# Reading a minibinder interface on a Pristionchus ubiquitin-like domain

A phenylalanine sits in a loop of this ubiquitin-like domain-containing protein from Pristionchus, just after a histidine, a glycine and an arginine. A 66-residue helical minibinder is modelled against that loop and the neighbouring strands. All structures and binding effects here are a prediction model's best guesses, not measurements.

Target: MDQLQSSDGVTVKLVLVCGKSASFLFPSTSTAGEITEAVHVDWPSEWEDEKVENSSMLKLIYHGRFLHGSVSLQTLGFEAGSATAMHLVTRESLPQPDSKEKQSNRKQRRCCNCCSLS

Starting binder: QSVDEEMRNSIRMVAESDEPEKDAKIFYNIFLRELGSKEALRRLYERHRDEMPEAMRNYFRRRLNQ

Predicted starting complex, target first:
Amino acid sequence: MDQLQSSDGVTVKLVLVCGKSASFLFPSTSTAGEITEAVHVDWPSEWEDEKVENSSMLKLIYHGRFLHGSVSLQTLGFEAGSATAMHLVTRESLPQPDSKEKQSNRKQRRCCNCCSLS
Amino acid sequence: QSVDEEMRNSIRMVAESDEPEKDAKIFYNIFLRELGSKEALRRLYERHRDEMPEAMRNYFRRRLNQ
Repeated sequence: MDQLQSSDGVTVKLVLVCGKSASFLFPSTSTAGEITEAVHVDWPSEWEDEKVENSSMLKLIYHGRFLHGSVSLQTLGFEAGSATAMHLVTRESLPQPDSKEKQSNRKQRRCCNCCSLS
Repeated sequence: QSVDEEMRNSIRMVAESDEPEKDAKIFYNIFLRELGSKEALRRLYERHRDEMPEAMRNYFRRRLNQ
């Protein structure tokens, strides 16, 4: 008789720098960005001292690399039923997160009516 | 798959980082936990220090000497 396992997804053990860890189950289609968002929303109570204010401060590290937020577990080669461990780390925001709204859109995008000699 | 490959990856990450000192600290703590001792980490450092960005080399050297 086959073993009955929760084989719908990938078990991801997240390890904090302090050594605390917790395991989560994600579909293999989940991306690094989706994982950090989900963990931030449902933050383990044992990690209360490590809680961050924004999910954007969370990064995953796998095999010495920061994972881009769009990288999925299946792109990394994990299939449903597999298990892996990754480091979950925080990076502090730069001073002045909204240091300035640099004028970056110097063009108007209204129809051609805006483009007249005005 | 080796710890040396992980170190080479982390070196690339720090070299491309806009916050290399912060990332060096992150990777130092990760490797210390993975290896379980400063002595093992020092040997890893010595194998790779010539390839490290300056911020990373300085941070690792400082922490290993404490």

Each trial makes its swaps on the running best binder and is judged against it.

## 1. What does S10->A/F27->Y do?

Binder S10, in helix 1, shares a backbone hydrogen bond with target G64. Binder F27, in helix 2, rests against target I61, G64 and F66.

Prediction: The variant is far more likely to bind, by the model, and becomes the running best.

Y27 keeps those contacts and adds a hydrogen bond to the G64 backbone, while A10 only grazes G64. Binder M13 also reaches target P95, and binder S17 bonds to target R91. Tyrosine's hydroxyl plausibly anchors a ring that already fits, though neither swap is tested alone.

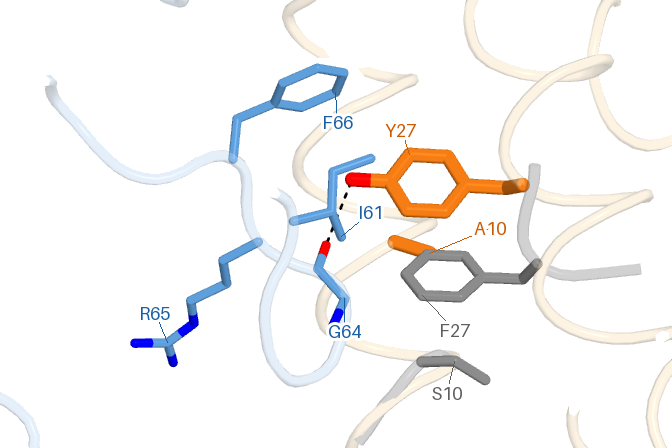
F27->Y and S10->A near target I61, G64, R65 and F66, with old side chains gray, new ones orange and target residues blue. Each close-up shows one of several predicted models, with close polar atoms joined by dashes; the text goes by what most predictions agree on, which may be fewer bonds.

## 2. How does E6->D/E34->A fare?

Binder E6, in helix 1, leans on target H63. Binder E34, in helix 2, touches and hydrogen-bonds to target H87.

Prediction: This pair comes out far behind in the prediction.

D6 gains a hydrogen bond to H63, but A34 has no lasting contact. The binder shifts, losing its Q1 bond to H63 and the new M13 and S17 contacts. Alanine cannot replace glutamate's bond to H87, which may be part of the cost.

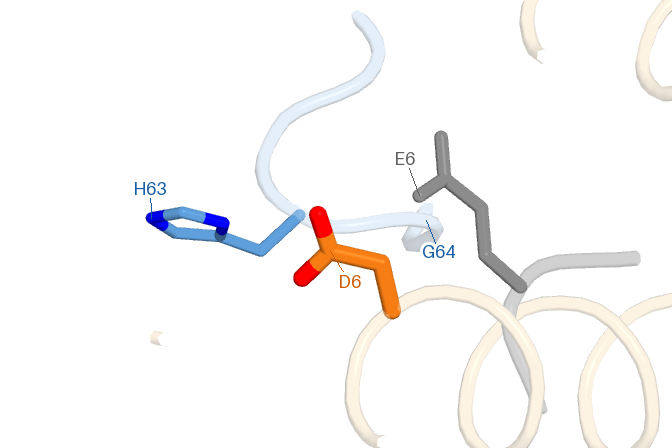
E6->D beside target H63 and G64.

## 3. What about E34->R/N58->R?

Binder E34 again gives up its place against target H87. Binder N58, in helix 4, has no regular partner on the target.

Prediction: The swaps are predicted to diminish binding.

Neither arginine settles against the target. The missing H87 bond is the likeliest explanation, although the added positive charge could also matter.

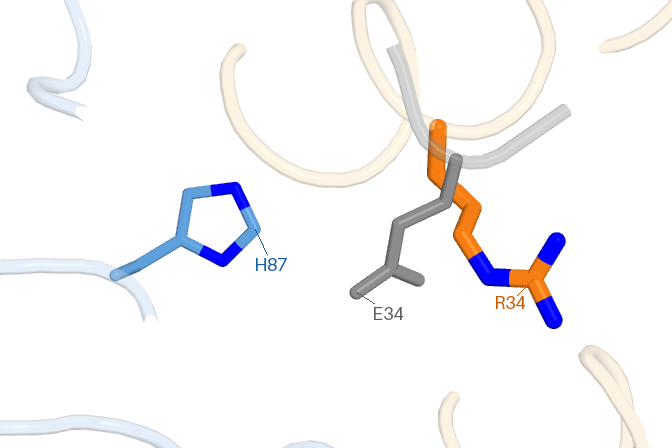
E34->R beside target H87.

## 4. What follows from D23->N/I30->R?

In helix 2, binder D23 touches target F66 and forms a salt bridge with target R91. Binder I30 lies against target I61 and H87.

Prediction: By the model, this variant is much less likely to bind.

No reliable placement emerges. Asparagine removes the charge facing R91, and arginine brings a charge to a largely hydrophobic contact. Either could be responsible.

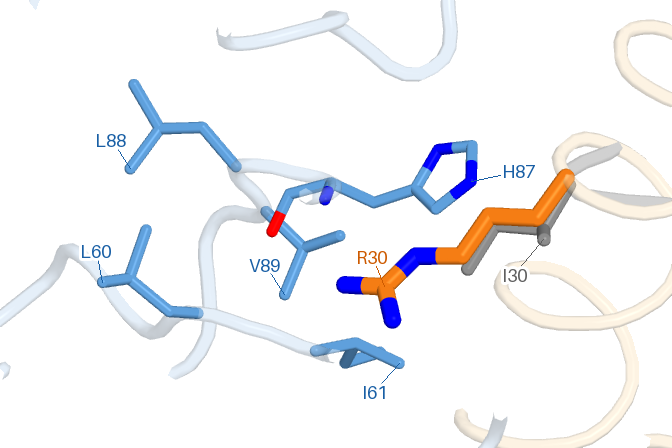
I30->R, with the variant laid onto the earlier pose, near target L60, I61, H87, L88 and V89.

## 5. Where does E6->D/Y27->K lead?

Binder E6 touches target H63. Binder Y27 covers target I61, G64 and F66 and bonds to the G64 backbone.

Prediction: It comes out well behind in the prediction.

The model cannot place the binder with confidence. D6 still allows a pose in trial 2, so suspicion falls on lysine, which offers a flexible, charged chain where a flat ring used to lie.

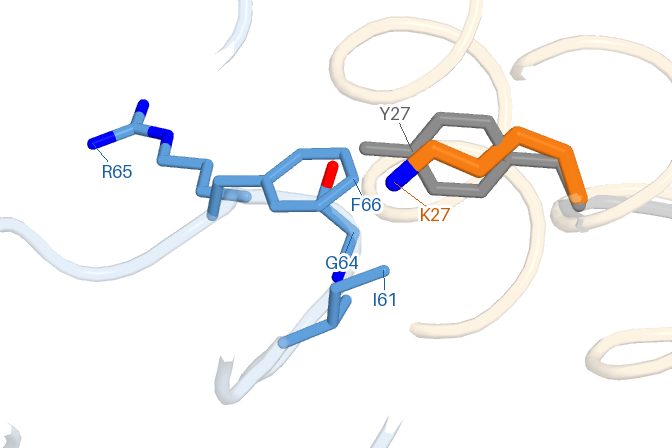
Y27->K, overlaid on the earlier pose, near target I61, G64, R65 and F66.

## 6. What changes with E19->D/I26->L?

Binder E19, in the loop between helices 1 and 2, forms a salt bridge with target R91. Binder I26, in helix 2, sits against target V89.

Prediction: The variant is less likely to bind, by the model.

L26 still meets V89, but D19 hardly reaches R91. Binder Q1, M13 and K22 also lose contacts with target H63, P95 and R91, respectively. Aspartate may be too short here, though leucine's different branching could contribute.

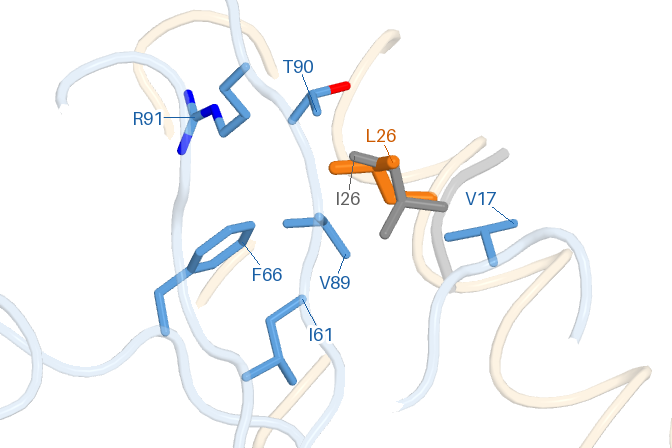
I26->L among target V17, I61, F66, V89, T90 and R91.

## 7. What is the effect of R33->Y/E34->M?

Binder R33, in helix 2, hydrogen-bonds to the backbone of target V17 and C18 and touches G19. Its neighbour E34 bonds to target H87.

Prediction: Together, these swaps are predicted to diminish binding sharply.

Y33 keeps only the G19 contact, M34 just brushes H87, and the pose moves. The loss of hydrogen bonds at both positions probably loosens this end of the helix.

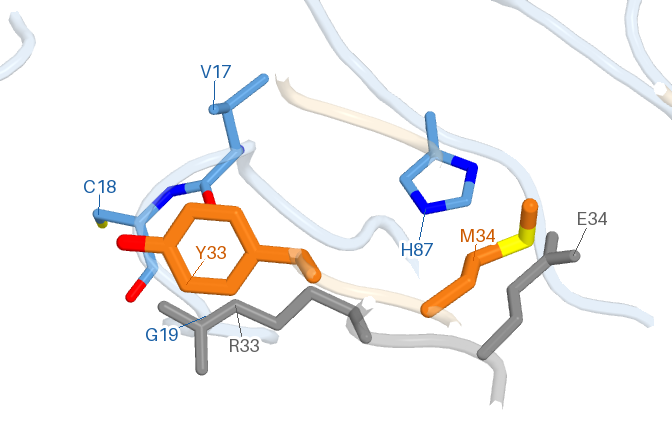
R33->Y and E34->M near target V17, C18, G19 and H87.

## 8. How about E6->W/R33->E?

Binder E6 rests on target H63, while binder R33 bonds to the backbone of target V17 and C18.

Prediction: The running best stays far ahead of this variant in the prediction.

The binder has no dependable pose. Glutamate cannot donate hydrogen bonds to backbone carbonyls as arginine does, and tryptophan may crowd H63.

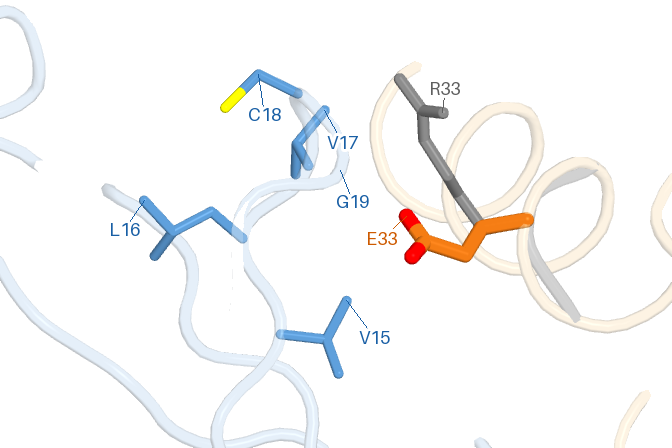
R33->E, superimposed on the earlier pose, beside target V15, L16, V17, C18 and G19.

## 9. What does E5->N/N9->L bring?

In helix 1, binder E5 only skims target H63. Binder N9 touches target G64 and R65, with hydrogen bonds to R65 and the H63 backbone.

Prediction: The model finds binding far less likely.

The placement becomes uncertain. Leucine is close to asparagine in size, but its side chain cannot hydrogen-bond, making N9->L the more natural suspect.

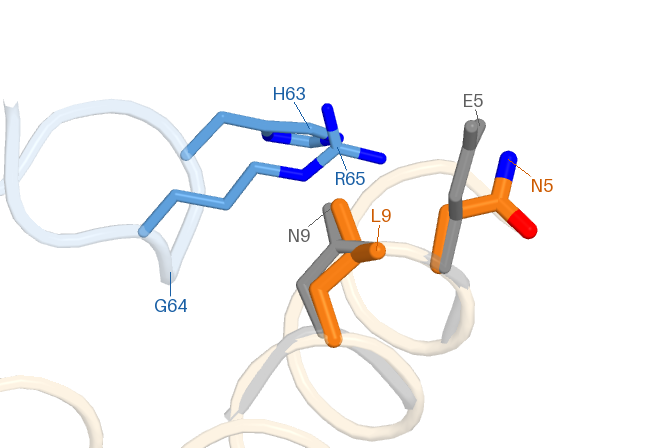
N9->L and E5->N, laid onto the earlier pose, beside target H63, G64 and R65.

## 10. How does E6->T/M13->F compare?

Binder E6 contacts target H63. Further along helix 1, binder M13 stretches across target R65, F66 and P95.

Prediction: The pair is predicted to diminish binding greatly.

T6 makes only glancing contact with H63 and G64, F13 retains just F66, and binder Q1 loses its bond to H63. A rigid ring may follow this surface less well than flexible methionine.

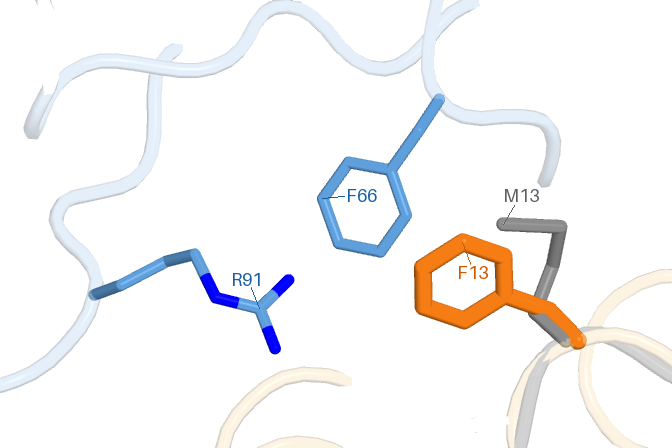
M13->F near target F66 and R91, with the old binder laid onto the new pose.

## 11. And E6->D/M13->I?

The same binder positions change: E6 against target H63, and M13 against target R65, F66 and P95.

Prediction: This variant falls a long way behind in the prediction.

D6 bonds to H63 while binder Q1 stops doing so. I13 keeps F66 and P95 but, like phenylalanine, misses R65. Methionine's reach may matter, although these modest contact changes do not fully explain so large a drop.

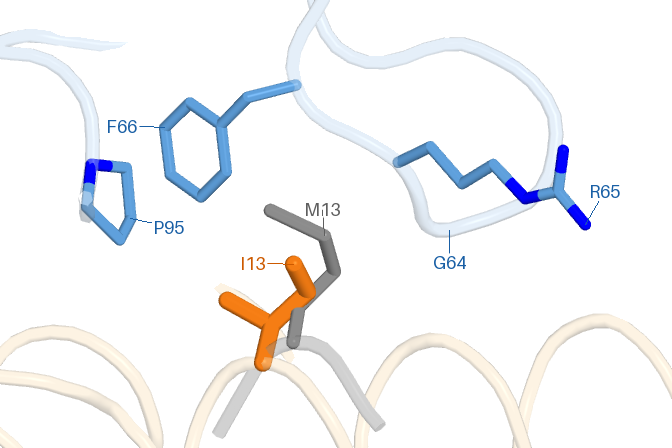
M13->I near target G64, R65, F66 and P95.

## 12. What comes of E5->H/Y27->Q?

Binder E5 lies at the fringe of target H63. Binder Y27 sits on target I61, G64 and F66.

Prediction: Binding is much less likely, by the model.

No convincing complex forms. Glutamine can hydrogen-bond, but it lacks the broad aromatic face that presumably suits I61 and F66.

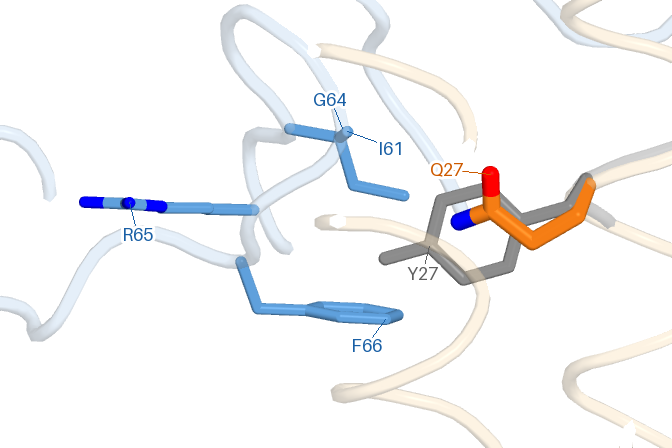
Y27->Q, overlaid on the earlier pose, near target I61, G64, R65 and F66.

## 13. What happens with Y27->T/R33->I?

Binder Y27 bonds to the backbone of target G64, and binder R33 to that of target V17 and C18.

Prediction: The swaps are predicted to diminish binding steeply.

The model settles on no clear pose. Both replacements are short and beta-branched, so they probably fall short of the target backbone and may also weaken helix 2.

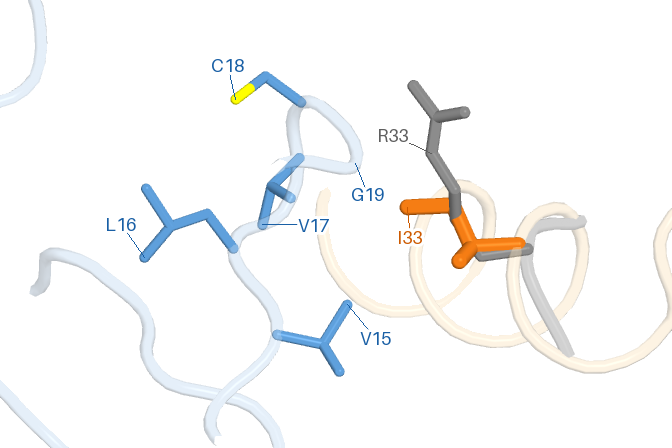
R33->I, superimposed on the earlier pose, beside target V15, L16, V17, C18 and G19.

## 14. Where does D23->W/Y27->A land?

Binder D23 pairs with target R91. It also touches target F66, as does binder Y27 one helical turn away.

Prediction: It lands far behind in the prediction.

The binder's position is again unresolved. Tryptophan gives up the salt bridge, and alanine likely leaves a gap over I61 and G64 that a ring at position 23 cannot fill.

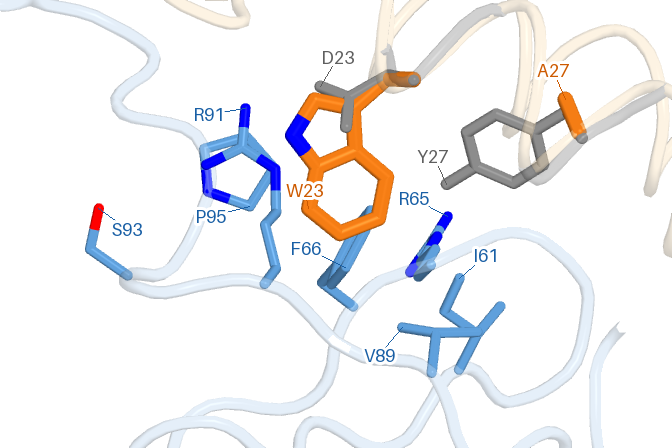
D23->W and Y27->A, laid onto the earlier pose, near target I61, R65, F66, V89, R91, S93 and P95.

## 15. What does A10->Y/M13->I do?

Binder A10 lightly touches target G64, and binder M13 spans target R65, F66 and P95.

Prediction: By the model, the variant is far less likely to bind.

It has no trustworthy pose, whereas I13 allows one in trial 11. That points toward tyrosine being too bulky where helix 1 passes close to G64.

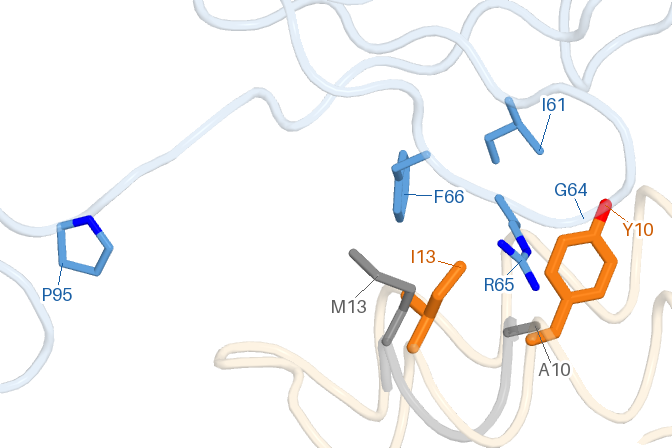
M13->I and A10->Y near target I61, G64, R65, F66 and P95.

## 16. How does K22->E/F31->Y fare?

In helix 2, binder K22 lies against target R91, while binder F31 makes no consistent target contact.

Prediction: The pair is predicted to boost binding and becomes the running best.

E22 stays against R91 and adds hydrogen bonds to target S93 and the E92 backbone. Y31 grazes target G64. Elsewhere, binder A10 gains a backbone bond to G64, and binder I26 reaches R91. Binder E19 meets S93 but loses its salt bridge, and binder M13 leaves target P95. An acid probably suits R91's surroundings better than lysine does, though Y31 may share the credit.

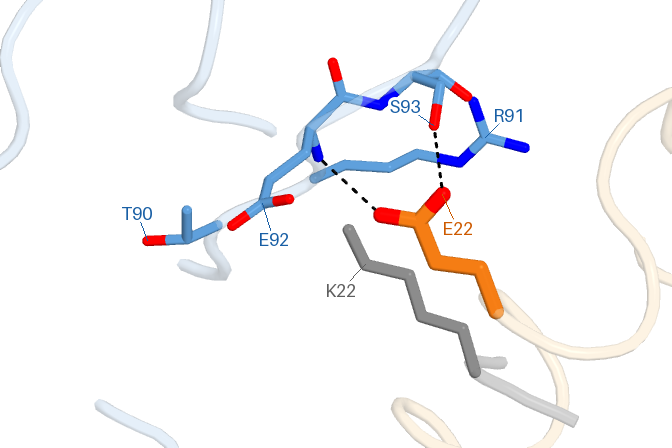
K22->E beside target T90, R91, E92 and S93.

## What this target wants

The best design overall carries S10->A/K22->E/F27->Y/F31->Y and comes out far ahead of the start in the prediction, with a confidently modelled interface.

Final binder: QSVDEEMRNAIRMVAESDEPEEDAKIYYNIYLRELGSKEALRRLYERHRDEMPEAMRNYFRRRLNQ

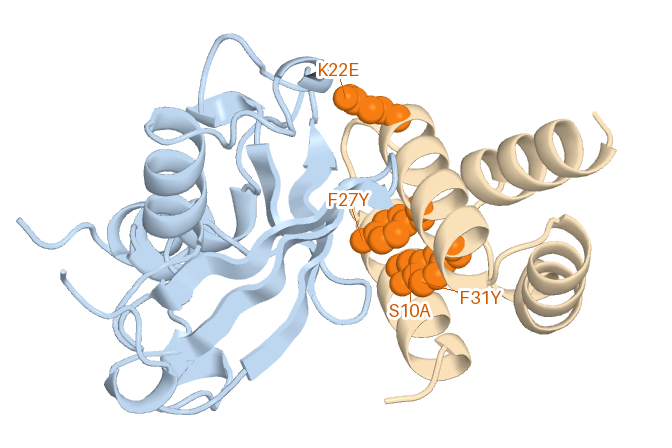
The final complex, with the target pale blue, the binder pale orange and side chains that differ from the start as orange spheres.

Because the swaps come in pairs, each position's preference is an inference. At the centre, the predictions favor an aromatic residue at binder position 27, especially tyrosine, which covers target I61 and F66 and bonds to the G64 backbone. Around it they favor hydrophobic I26 and I30 against the target's strands, flexible M13 across target R65 and F66, and a small residue at position 10.

At the edges, the predictions favor polar side chains with the right reach. Binder E6 and N9 meet the target's H63 loop, binder R33 bonds to the backbone of target V17 and C18, and binder E34 pairs with target H87. Target R91 sits among the binder's acidic D18, E19, E22 and D23.

The changes to avoid, by the model, are removing the ring at binder position 27, adding bulk at 10 or charge at 30, and giving up the hydrogen bonds and salt bridge at 9, 23, 33 and 34.